Researcher: The target is a YqgE/AlgH family protein from unclassified Gammaproteobacteria.

Target sequence: MFNKKYILSFIVLLLHSLGFSNEIEVGSLLYSSDLLNNTQLEKTILLVIYYEDDGCITLAINRPTNVTLNEFLLANSEYEDKNIFFGGTDDSSNVLALIESSNITISQSEPIFENLYLISSIDLIDYVEEEINDMRLFSGYFSWDINKINEDLDLGLWNISHYNSEVLFSNNPLQLWFEFYSEK

Starting minibinder: NDDDYYDDVVLARIDFPEGDILFIPVFRVGDGWDVDLNFDYPDGTTEEQKEKFEKLKEKIKEKVDELKEENPDADVDEAMDNVREFAEEYQ

The predicted pose of the binder on its target:
């Protein structure tokens, strides 16, 4: 009864329909609106790294801190001692890394979007054998109830943009939020 | 600018006499600042450590309004120093 060709077409159509029900995806950037003024999330830019029916995880990408990796971990790592960013309040003792690499296979990492990979704990970085083109370090992340984040989006608390490596790896992270709104 | 110009978020490092360390984020909020006292502890944090950290957080929470009134023009770096000094004196 079902031809392989028609089954595949039906699956593609079904997946296409499900995609239209959501305005954000992994790799989306969420820019806080004026409705978040005078809150902890004021002038915050979130990168979506997980978005499924069971939840959403984001990293604040524009909030550098005064603390370096070695200071935070109380360690003398052989890695370049970079300042960490405040990624969010959840799992805040853990340091995550977002890395950009043109290698399509990176062990101990999770692909996020094209050349962007997540290392869920910095102690796994020693097992990355590929060349890293750029890297950003984060203390913690924000975990969201999926219904709550979708309600916040519907209420206009966040303005949605697409991933941009120049935003994520900007040398001027404190200006990113202002630059976005000056272009609107 | 240079690396000593922070106007958004800093981590206050609190050293306990027994060697434990707690980081408390201090954020710019509007023209002022606030602290984040709602973060999770790492796996392996003992109940004794959690109790100690929660006690300090409660004292900081009680003190925050007074710290803001004492230094109404504090930036996040100054606020961080004030929080750390209070936490060190409490201990």
């Amino acid at each position: 009864m079902f031809n392989k060709k028609y089954i595949l077409s039906f699956i593609v159509l079904l997946l296409h329909s499900l995609g239209f029900s959501n305005e954000i995806e992994v790799g989306s950037l969420l820019y806080s609106s004026d409705l978040l003024n005078n809150t902890q999330l004021e002038k915050t830019i979130l990168l979506v790294i997980y978005y499924e029916d069971d939840g959403c995880i984001t990293l604040a990408i524009n909030r550098p801190t005064n603390v370096t990796l070695n200071e935070f971990l109380l360690a003398n790592s052989e890695y370049e001692d970079k300042n960490i960013f405040f990624g969010g309040t959840d799992d805040s003792s853990n340091v995550l890394a977002l890395i950009e690499s043109s290698n399509i296979t990176i062990s101990q990492s999770e692909p996020i979007f094209e050349n962007l990979y997540l290392i869920s704990s910095i102690d796994l970085i020693d097992y990355v054998e590929e060349e890293i083109n750029d890297m950003r370090l984060f203390s913690g992340y924000f975990s969201w109830d999926i219904n709550k984040i979708n309600e916040d989006l519907d209420l206009g608390l966040w303005n949605i943009s697409h991933y941009n490596s120049e935003v994520l790896f900007s040398n001027n992270p404190l200006q990113l939020w202002f630059e976005f709104y000056s272009e609107k | 600018n240079d690396d000593d110009y922070y106007d958004d978020v800093v981590l206050a490092r609190i050293d306990f006499p027994e060697g434990d360390i707690l980081f408390i984020p201090v954020f710019r909020v509007g023209d002022g600042w606030d602290v984040d006292l709602n973060f999770d502890y790492p796996d392996g944090t003992t109940e004794e450590q959690k109790e100690k950290f929660e006690k300090l957080k409660e004292k900081i929470k009680e003190k925050v309004d007074e710290l803001k009134e004492e230094n109404p023009d504090a930036d996040v770096d100054e606020a961080m120093d004030n929080v750390r000094e209070f936490a060190e004196e409490y201990q």

Modeller: All the structures and binding outcomes here are computed predictions, not measurements.

Researcher: What happens with P25F, on the binder's second strand, and D36H, on its third?

Modeller: Predicted binding is improved, and this variant becomes the current lead. Pro25 touches only target Phe86, whereas Phe25 also reaches target Ser92 and Ser139. Asp36 hardly meets the target, but His36 hydrogen-bonds to the target's Thr89 backbone and Ser92. Both rings plausibly fill unused space, though the binder also shifts and neither edit can take sole credit.

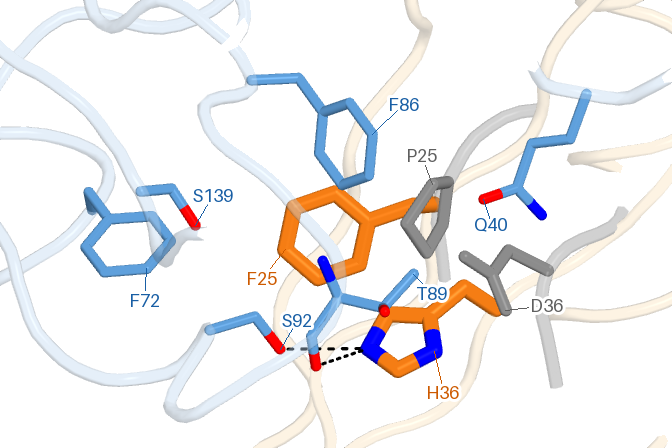
D36H and P25F near target Phe86, Thr89, Ser92 and Ser139, with old side chains gray, new ones orange and target residues blue. The close-ups each come from a single predicted structure, whose polar contacts are dashed; the text counts only contacts that most of the models share.

Researcher: What about L11F, on the first strand, with H36Y?

Modeller: The variant is predicted to bind more weakly than the current lead. Phe11 keeps the leucine's contacts with target Asn66, Val67 and Phe72. Tyr36 still bonds to target Thr89 but loses Ser92, and binder Asn38 loses its bond to target Ser93. The longer ring may suit this polar loop less well, though L11F could contribute.

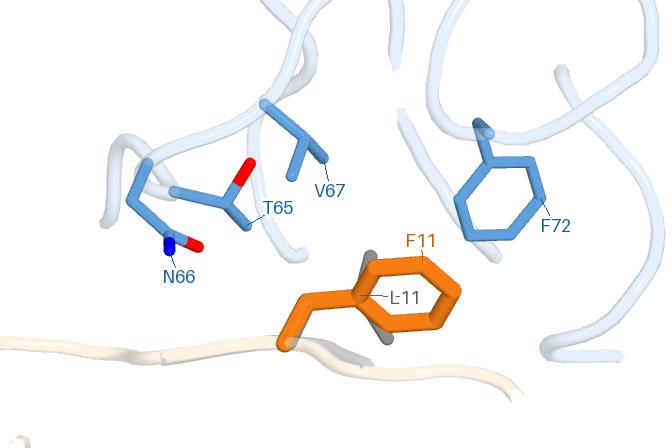
L11F beside target Asn66, Val67 and Phe72.

Researcher: And D3K, near the N-terminus, with F27L on the second strand?

Modeller: Predicted binding is essentially unchanged, so the current lead stays. Binder position 3 has no lasting target contact with either charge. Leu27 keeps the phenylalanine's contact with target Phe86 and gives up Gln40, which binder Asp34 now touches. A ring seems optional at 27.

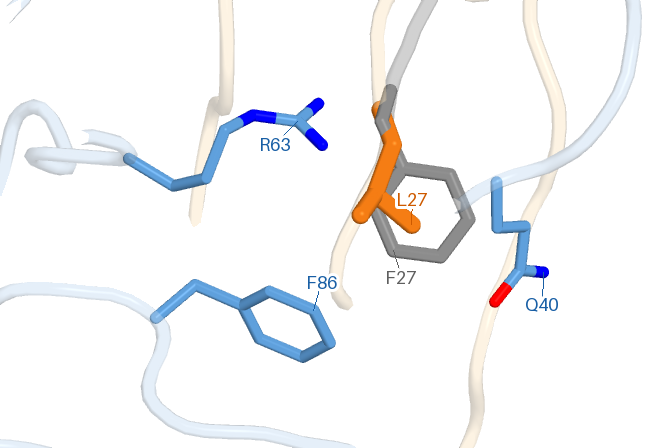
F27L near target Gln40, Arg63 and Phe86.

Researcher: How does D8M, in the loop before the first strand, fare with F25H?

Modeller: The pair is predicted to destabilize the complex greatly. Met8 lies along target Pro64, Thr65 and Asn66, but cannot replace Asp8's salt bridge to target Arg63, and the backbone bond to Pro64 goes too. The smaller, more polar His25 retains only target Phe86, and the binder shifts. Lost charge pairing and poorer packing could both matter.

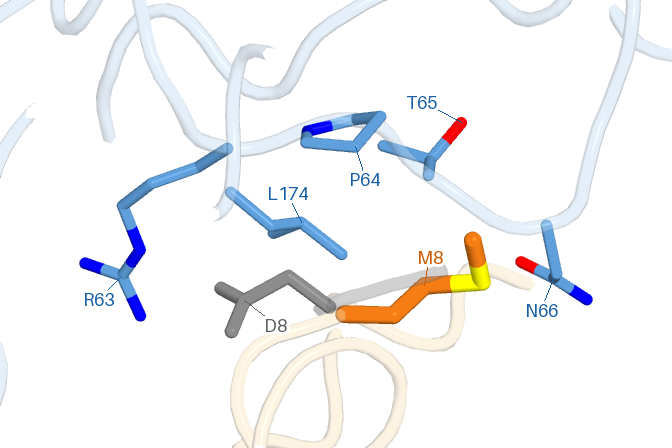
D8M beside target Arg63, Pro64, Thr65 and Asn66.

Researcher: What about V9L, in that same loop, with R28N on the second strand?

Modeller: Predicted binding is reduced. Like valine, Leu9 rests against target Arg63, Thr65 and Phe86, but its backbone bond to target Pro64 is gone. Binder residue 28 only grazes target Glu42 either way. Leucine's bulk may disturb the backbone pairing, although removing a positive charge near that glutamate could also cost something.

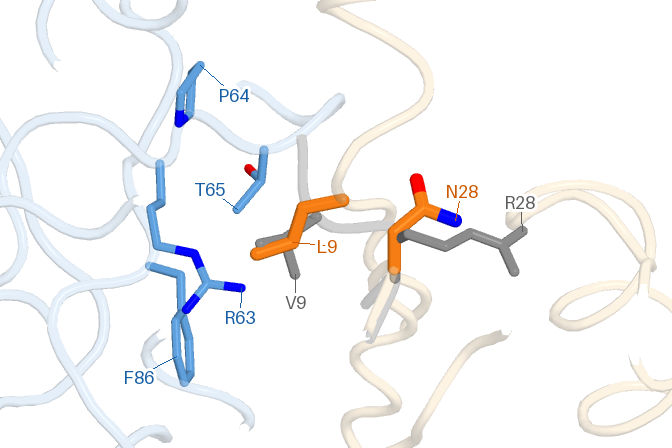
V9L and R28N, with target Arg63, Pro64, Thr65 and Phe86.

Researcher: Take D7Y, in the N-terminal loop, with N38D on the third strand.

Modeller: These edits are predicted to boost binding, and both join the current lead. Tyr7 meets target Thr65 and Asn66 as the aspartate does, presumably with more surface. Asn38 already bonds to target Ser92 and Ser93; Asp38 accepts hydrogen bonds from their backbones and the Ser92 side chain, a natural role for a carboxylate. This variant cannot separate the two effects.

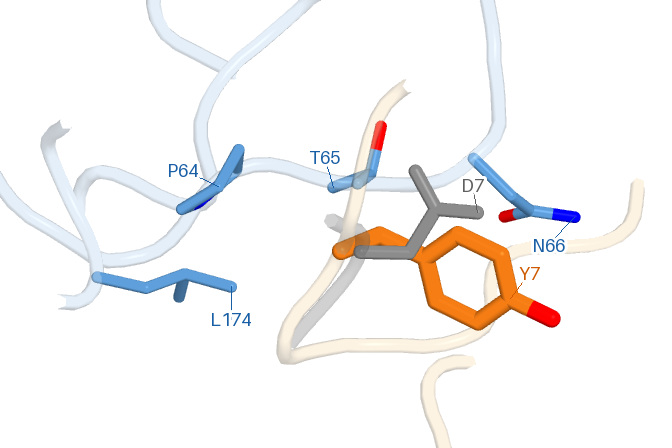
D7Y beside target Pro64, Thr65, Asn66 and Leu174.

Researcher: What do V9T and F27M do?

Modeller: They leave predicted binding about the same and are not kept. Thr9, shaped like valine, loses contact with target Arg63 but preserves the backbone bonds to target Pro64 and Asn66, which suggests that a compact, branched shape suits this spot. Met27 touches target Phe86 as well as Gln40, with no evident benefit.

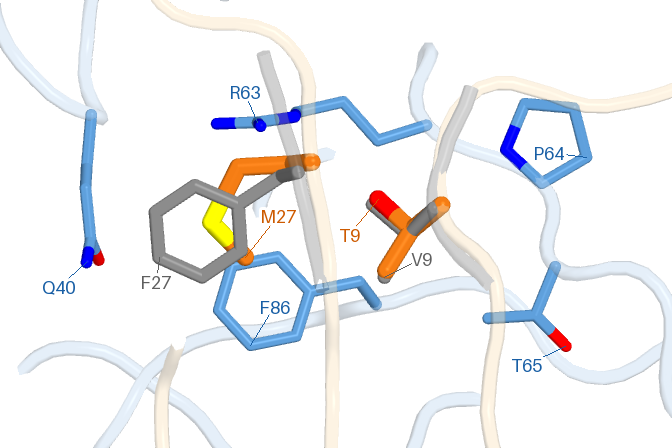
V9T and F27M among target Gln40, Arg63, Pro64, Thr65 and Phe86.

Researcher: And F25L with H36S?

Modeller: Predicted binding is sharply reduced. The variant has no reliable placement on the target, so its contacts cannot be read. In the current lead, these two rings cover the target's Phe86, Thr89, Ser92 and Ser139, and shrinking both may remove too much support.

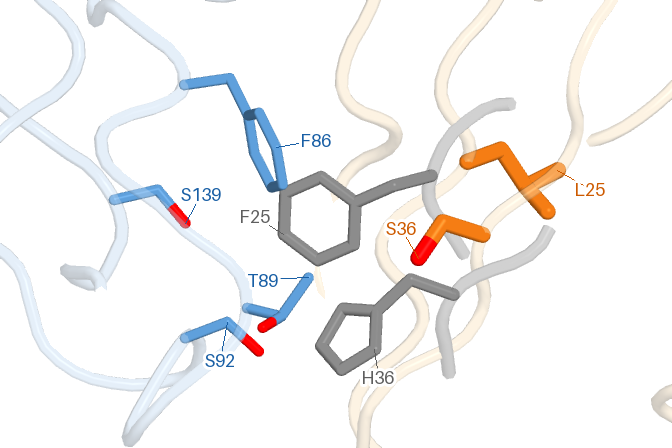
H36S and F25L, with target Phe86, Thr89, Ser92 and Ser139.

Researcher: What about F25S with G30N, in the loop after the second strand?

Modeller: This variant is predicted to bind far more weakly. Ser25 scarcely reaches target Phe86 and loses Ser92 and Ser139, while binder His36 also lets go of Ser92. Asn30 keeps the glycine's bond to target Glu42 and adds one to target Asn38. The missing ring is the likelier cause, although replacing a loop glycine can add strain.

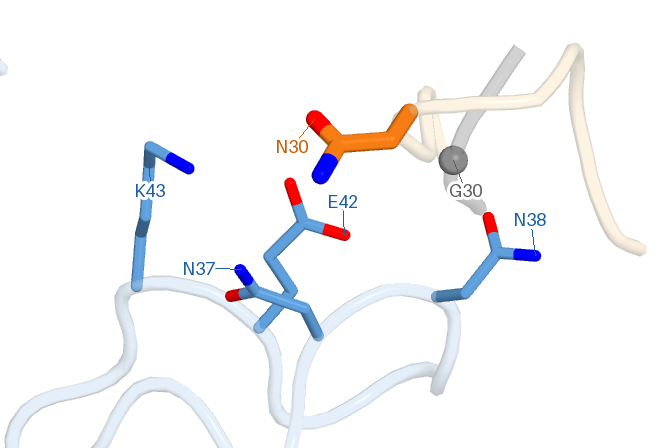
G30N near target Asn37, Asn38, Glu42 and Lys43.

Researcher: Suppose we consider D38N with E89K, in the binder's second helix.

Modeller: Predicted binding holds steady, and the current lead stands. Asn38 still hydrogen-bonds to target Ser92 and Ser93, and binder residue 89 makes no steady contact before or after. The charge at 38 therefore seems dispensable, which points to Tyr7 as the main source of the earlier gain.

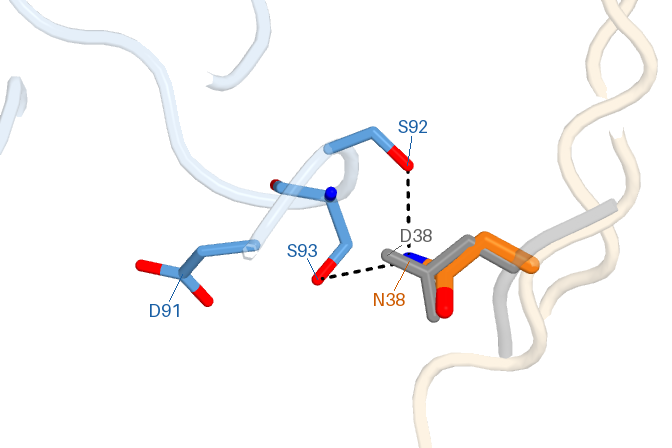
D38N beside target Asp91, Ser92 and Ser93.

Researcher: And D38E with D40N, both on the third strand?

Modeller: There is no clear change in predicted binding. The longer Glu38 touches target Ser92 and Ser93 without the aspartate's hydrogen bonds, and brings its negative charge near target Asp91. Asn40 adds a hydrogen bond to Ser93, which Asp40 only leans on, perhaps offsetting those drawbacks.

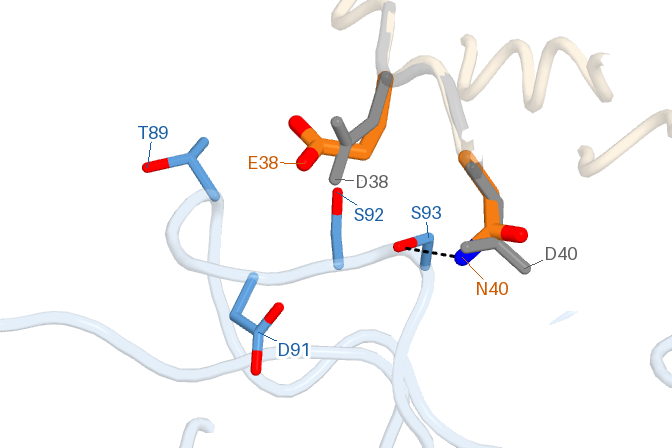
D38E and D40N near target Thr89, Asp91, Ser92 and Ser93.

Researcher: How about Y7M with H36L?

Modeller: Together they are predicted to diminish binding severely. Met7 still touches target Thr65 and Asn66, but without a broad, flat ring. Leu36 contacts target Phe86 and Thr89, yet its hydrocarbon side chain cannot make histidine's hydrogen bonds. Nonpolar contact alone may be a poor substitute there, though Y7M could share the blame.

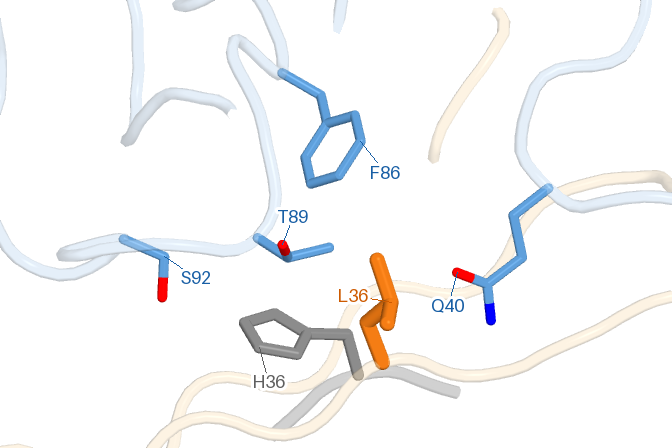
H36L among target Gln40, Phe86, Thr89 and Ser92.

Researcher: What of N1S, at the N-terminus, with R13K on the first strand?

Modeller: Predicted binding is effectively unchanged. Binder residue 1 has no stable target contact in either form. Arg13 bonds to the backbone of target Phe72 and Leu73 and lies against Leu74, while Lys13 bonds to and rests on Phe72 alone. Either long, positive side chain can donate to backbone carbonyls, which may be enough.

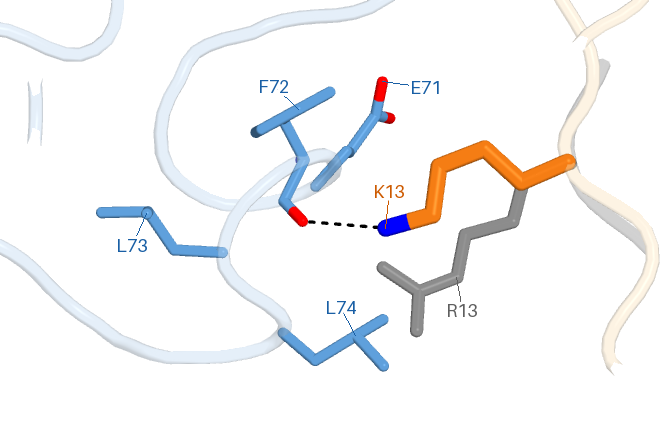
R13K beside target Glu71, Phe72, Leu73 and Leu74.

Researcher: And R13N with D38V?

Modeller: Predicted binding drops steeply. Asn13 loses steady contact with the target helix, probably because it is too short. Val38 touches target Ser92 and Ser93 but has no polar group to bond with them. The binder shifts, and its Tyr7 leaves target Thr65 and Asn66. Weakening two separate anchors together may explain that movement.

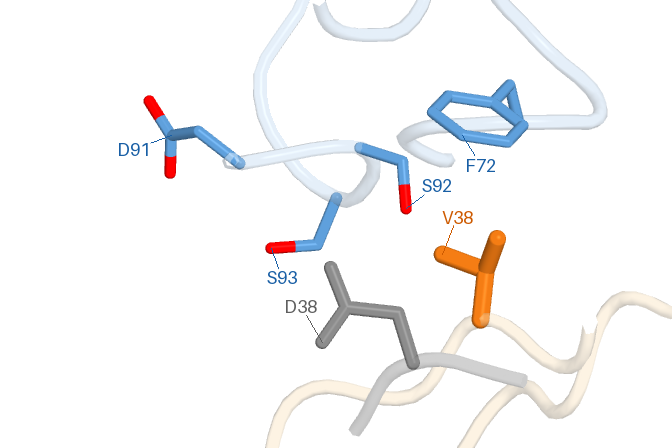
D38V near target Asp91, Ser92 and Ser93.

Researcher: What happens with Y5H, in the N-terminal loop, and L11M?

Modeller: The variant is predicted to bind about as tightly as the current lead. Tyr5 has no settled contact, and His5 only brushes target Leu174. Met11 loses target Thr65 but keeps the bond to Asn66 and the nonpolar contacts with Val67 and Phe72, so a flexible hydrophobic chain seems an adequate substitute.

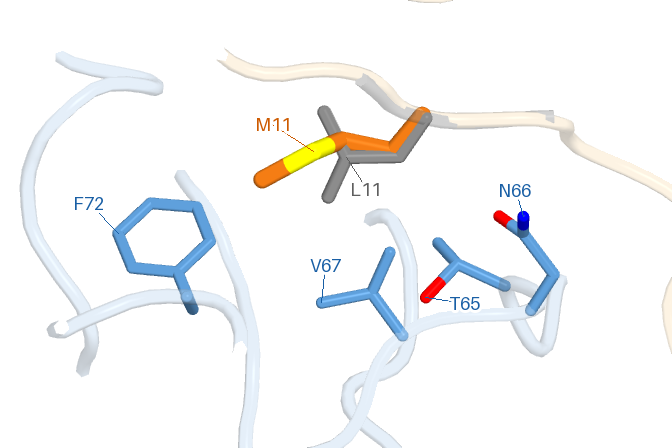
L11M beside target Thr65, Asn66, Val67 and Phe72.

Researcher: And Y7F with F23P, on the second strand?

Modeller: They are predicted to destabilize the complex markedly, and no dependable binding arrangement emerges. Y7F removes only a hydroxyl. F23P removes a ring that contacts target Phe72 and Ser93, and puts proline, which lacks a backbone NH, into a strand. Proline is the stronger suspect, but that is an inference.

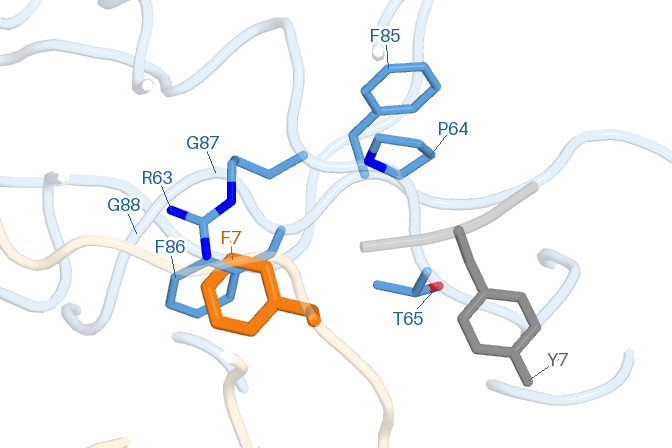
Y7F, with the variant laid onto the earlier design's pose, near target Arg63, Pro64, Thr65 and Phe86.

Researcher: What about F23I with F27M?

Modeller: Predicted binding stays level. Ile23 suits a strand, keeps target Phe72 and Ser93 and adds Ser92, while Met27 again reaches target Phe86. Binder His36 loses its hydrogen bonds as binder Asp40 gains one to target Ser93. So position 23 seems not to need a ring, and histidine's bonds alone may not explain the preferences at 36.

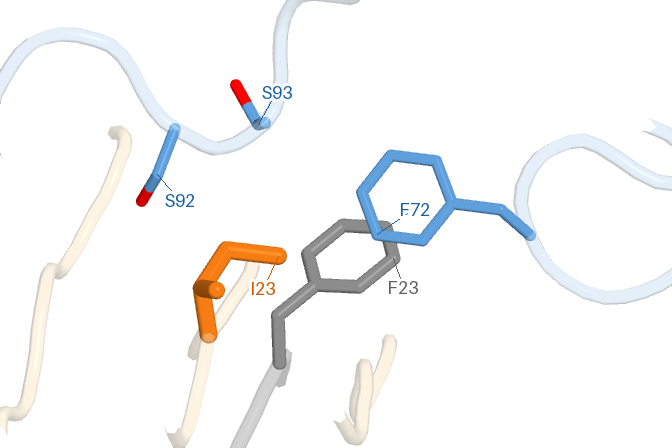
F23I beside target Phe72, Ser92 and Ser93.

Researcher: And Y7D with H36D?

Modeller: Predicted binding is greatly reduced when these starting residues return. Asp7 makes no lasting contact where tyrosine covers target Thr65 and Asn66. Asp36 touches target Thr89 without histidine's hydrogen bonds. Short, charged side chains probably fill these sites poorly, though their separate costs are unknown.

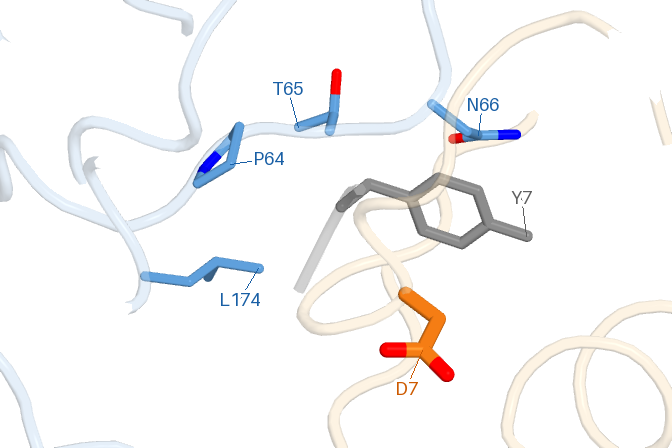
Y7D near target Pro64, Thr65, Asn66 and Leu174.

Researcher: Which design is best overall, and what does this target want?

Modeller: The best carries D7Y, P25F, D36H and N38D, and is predicted to bind far more tightly than the start.

Final sequence: NDDDYYYDVVLARIDFPEGDILFIFVFRVGDGWDVHLDFDYPDGTTEEQKEKFEKLKEKIKEKVDELKEENPDADVDEAMDNVREFAEEYQ

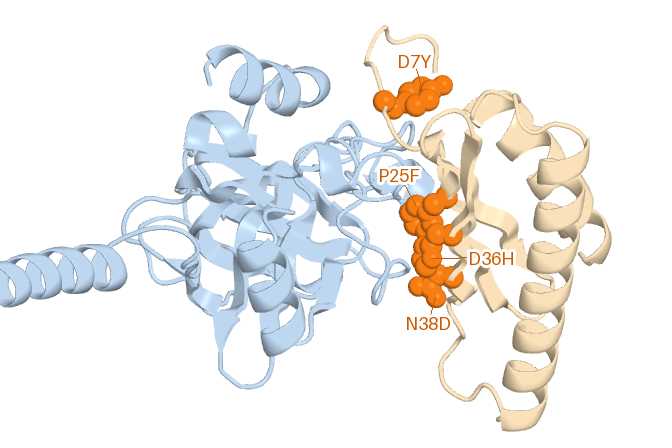
The whole final complex, with the target pale blue, the binder pale orange and side chains that differ from the start as orange spheres.

Modeller: Most of the evidence comes from paired edits, but the predictions favor phenylalanine at binder position 25 against target Phe86, with histidine at 36 beside target Thr89 and Ser92. Along the target's Arg63 to Asn66 loop, they favor tyrosine at binder position 7, aspartate at 8 for the salt bridge, and compact valine or threonine at 9.

Near target Phe72, they favor leucine or methionine at binder position 11, arginine or lysine at 13, and phenylalanine or isoleucine at 23. Position 38 suits a polar partner for target Ser92 and Ser93, while 27 accepts several hydrophobic residues.

They disfavor variants that shrink 25, replace His36, remove the ring at 7 or the charge at 8, enlarge 9, put proline in the second strand, or pair a short residue at 13 with a nonpolar one at 38.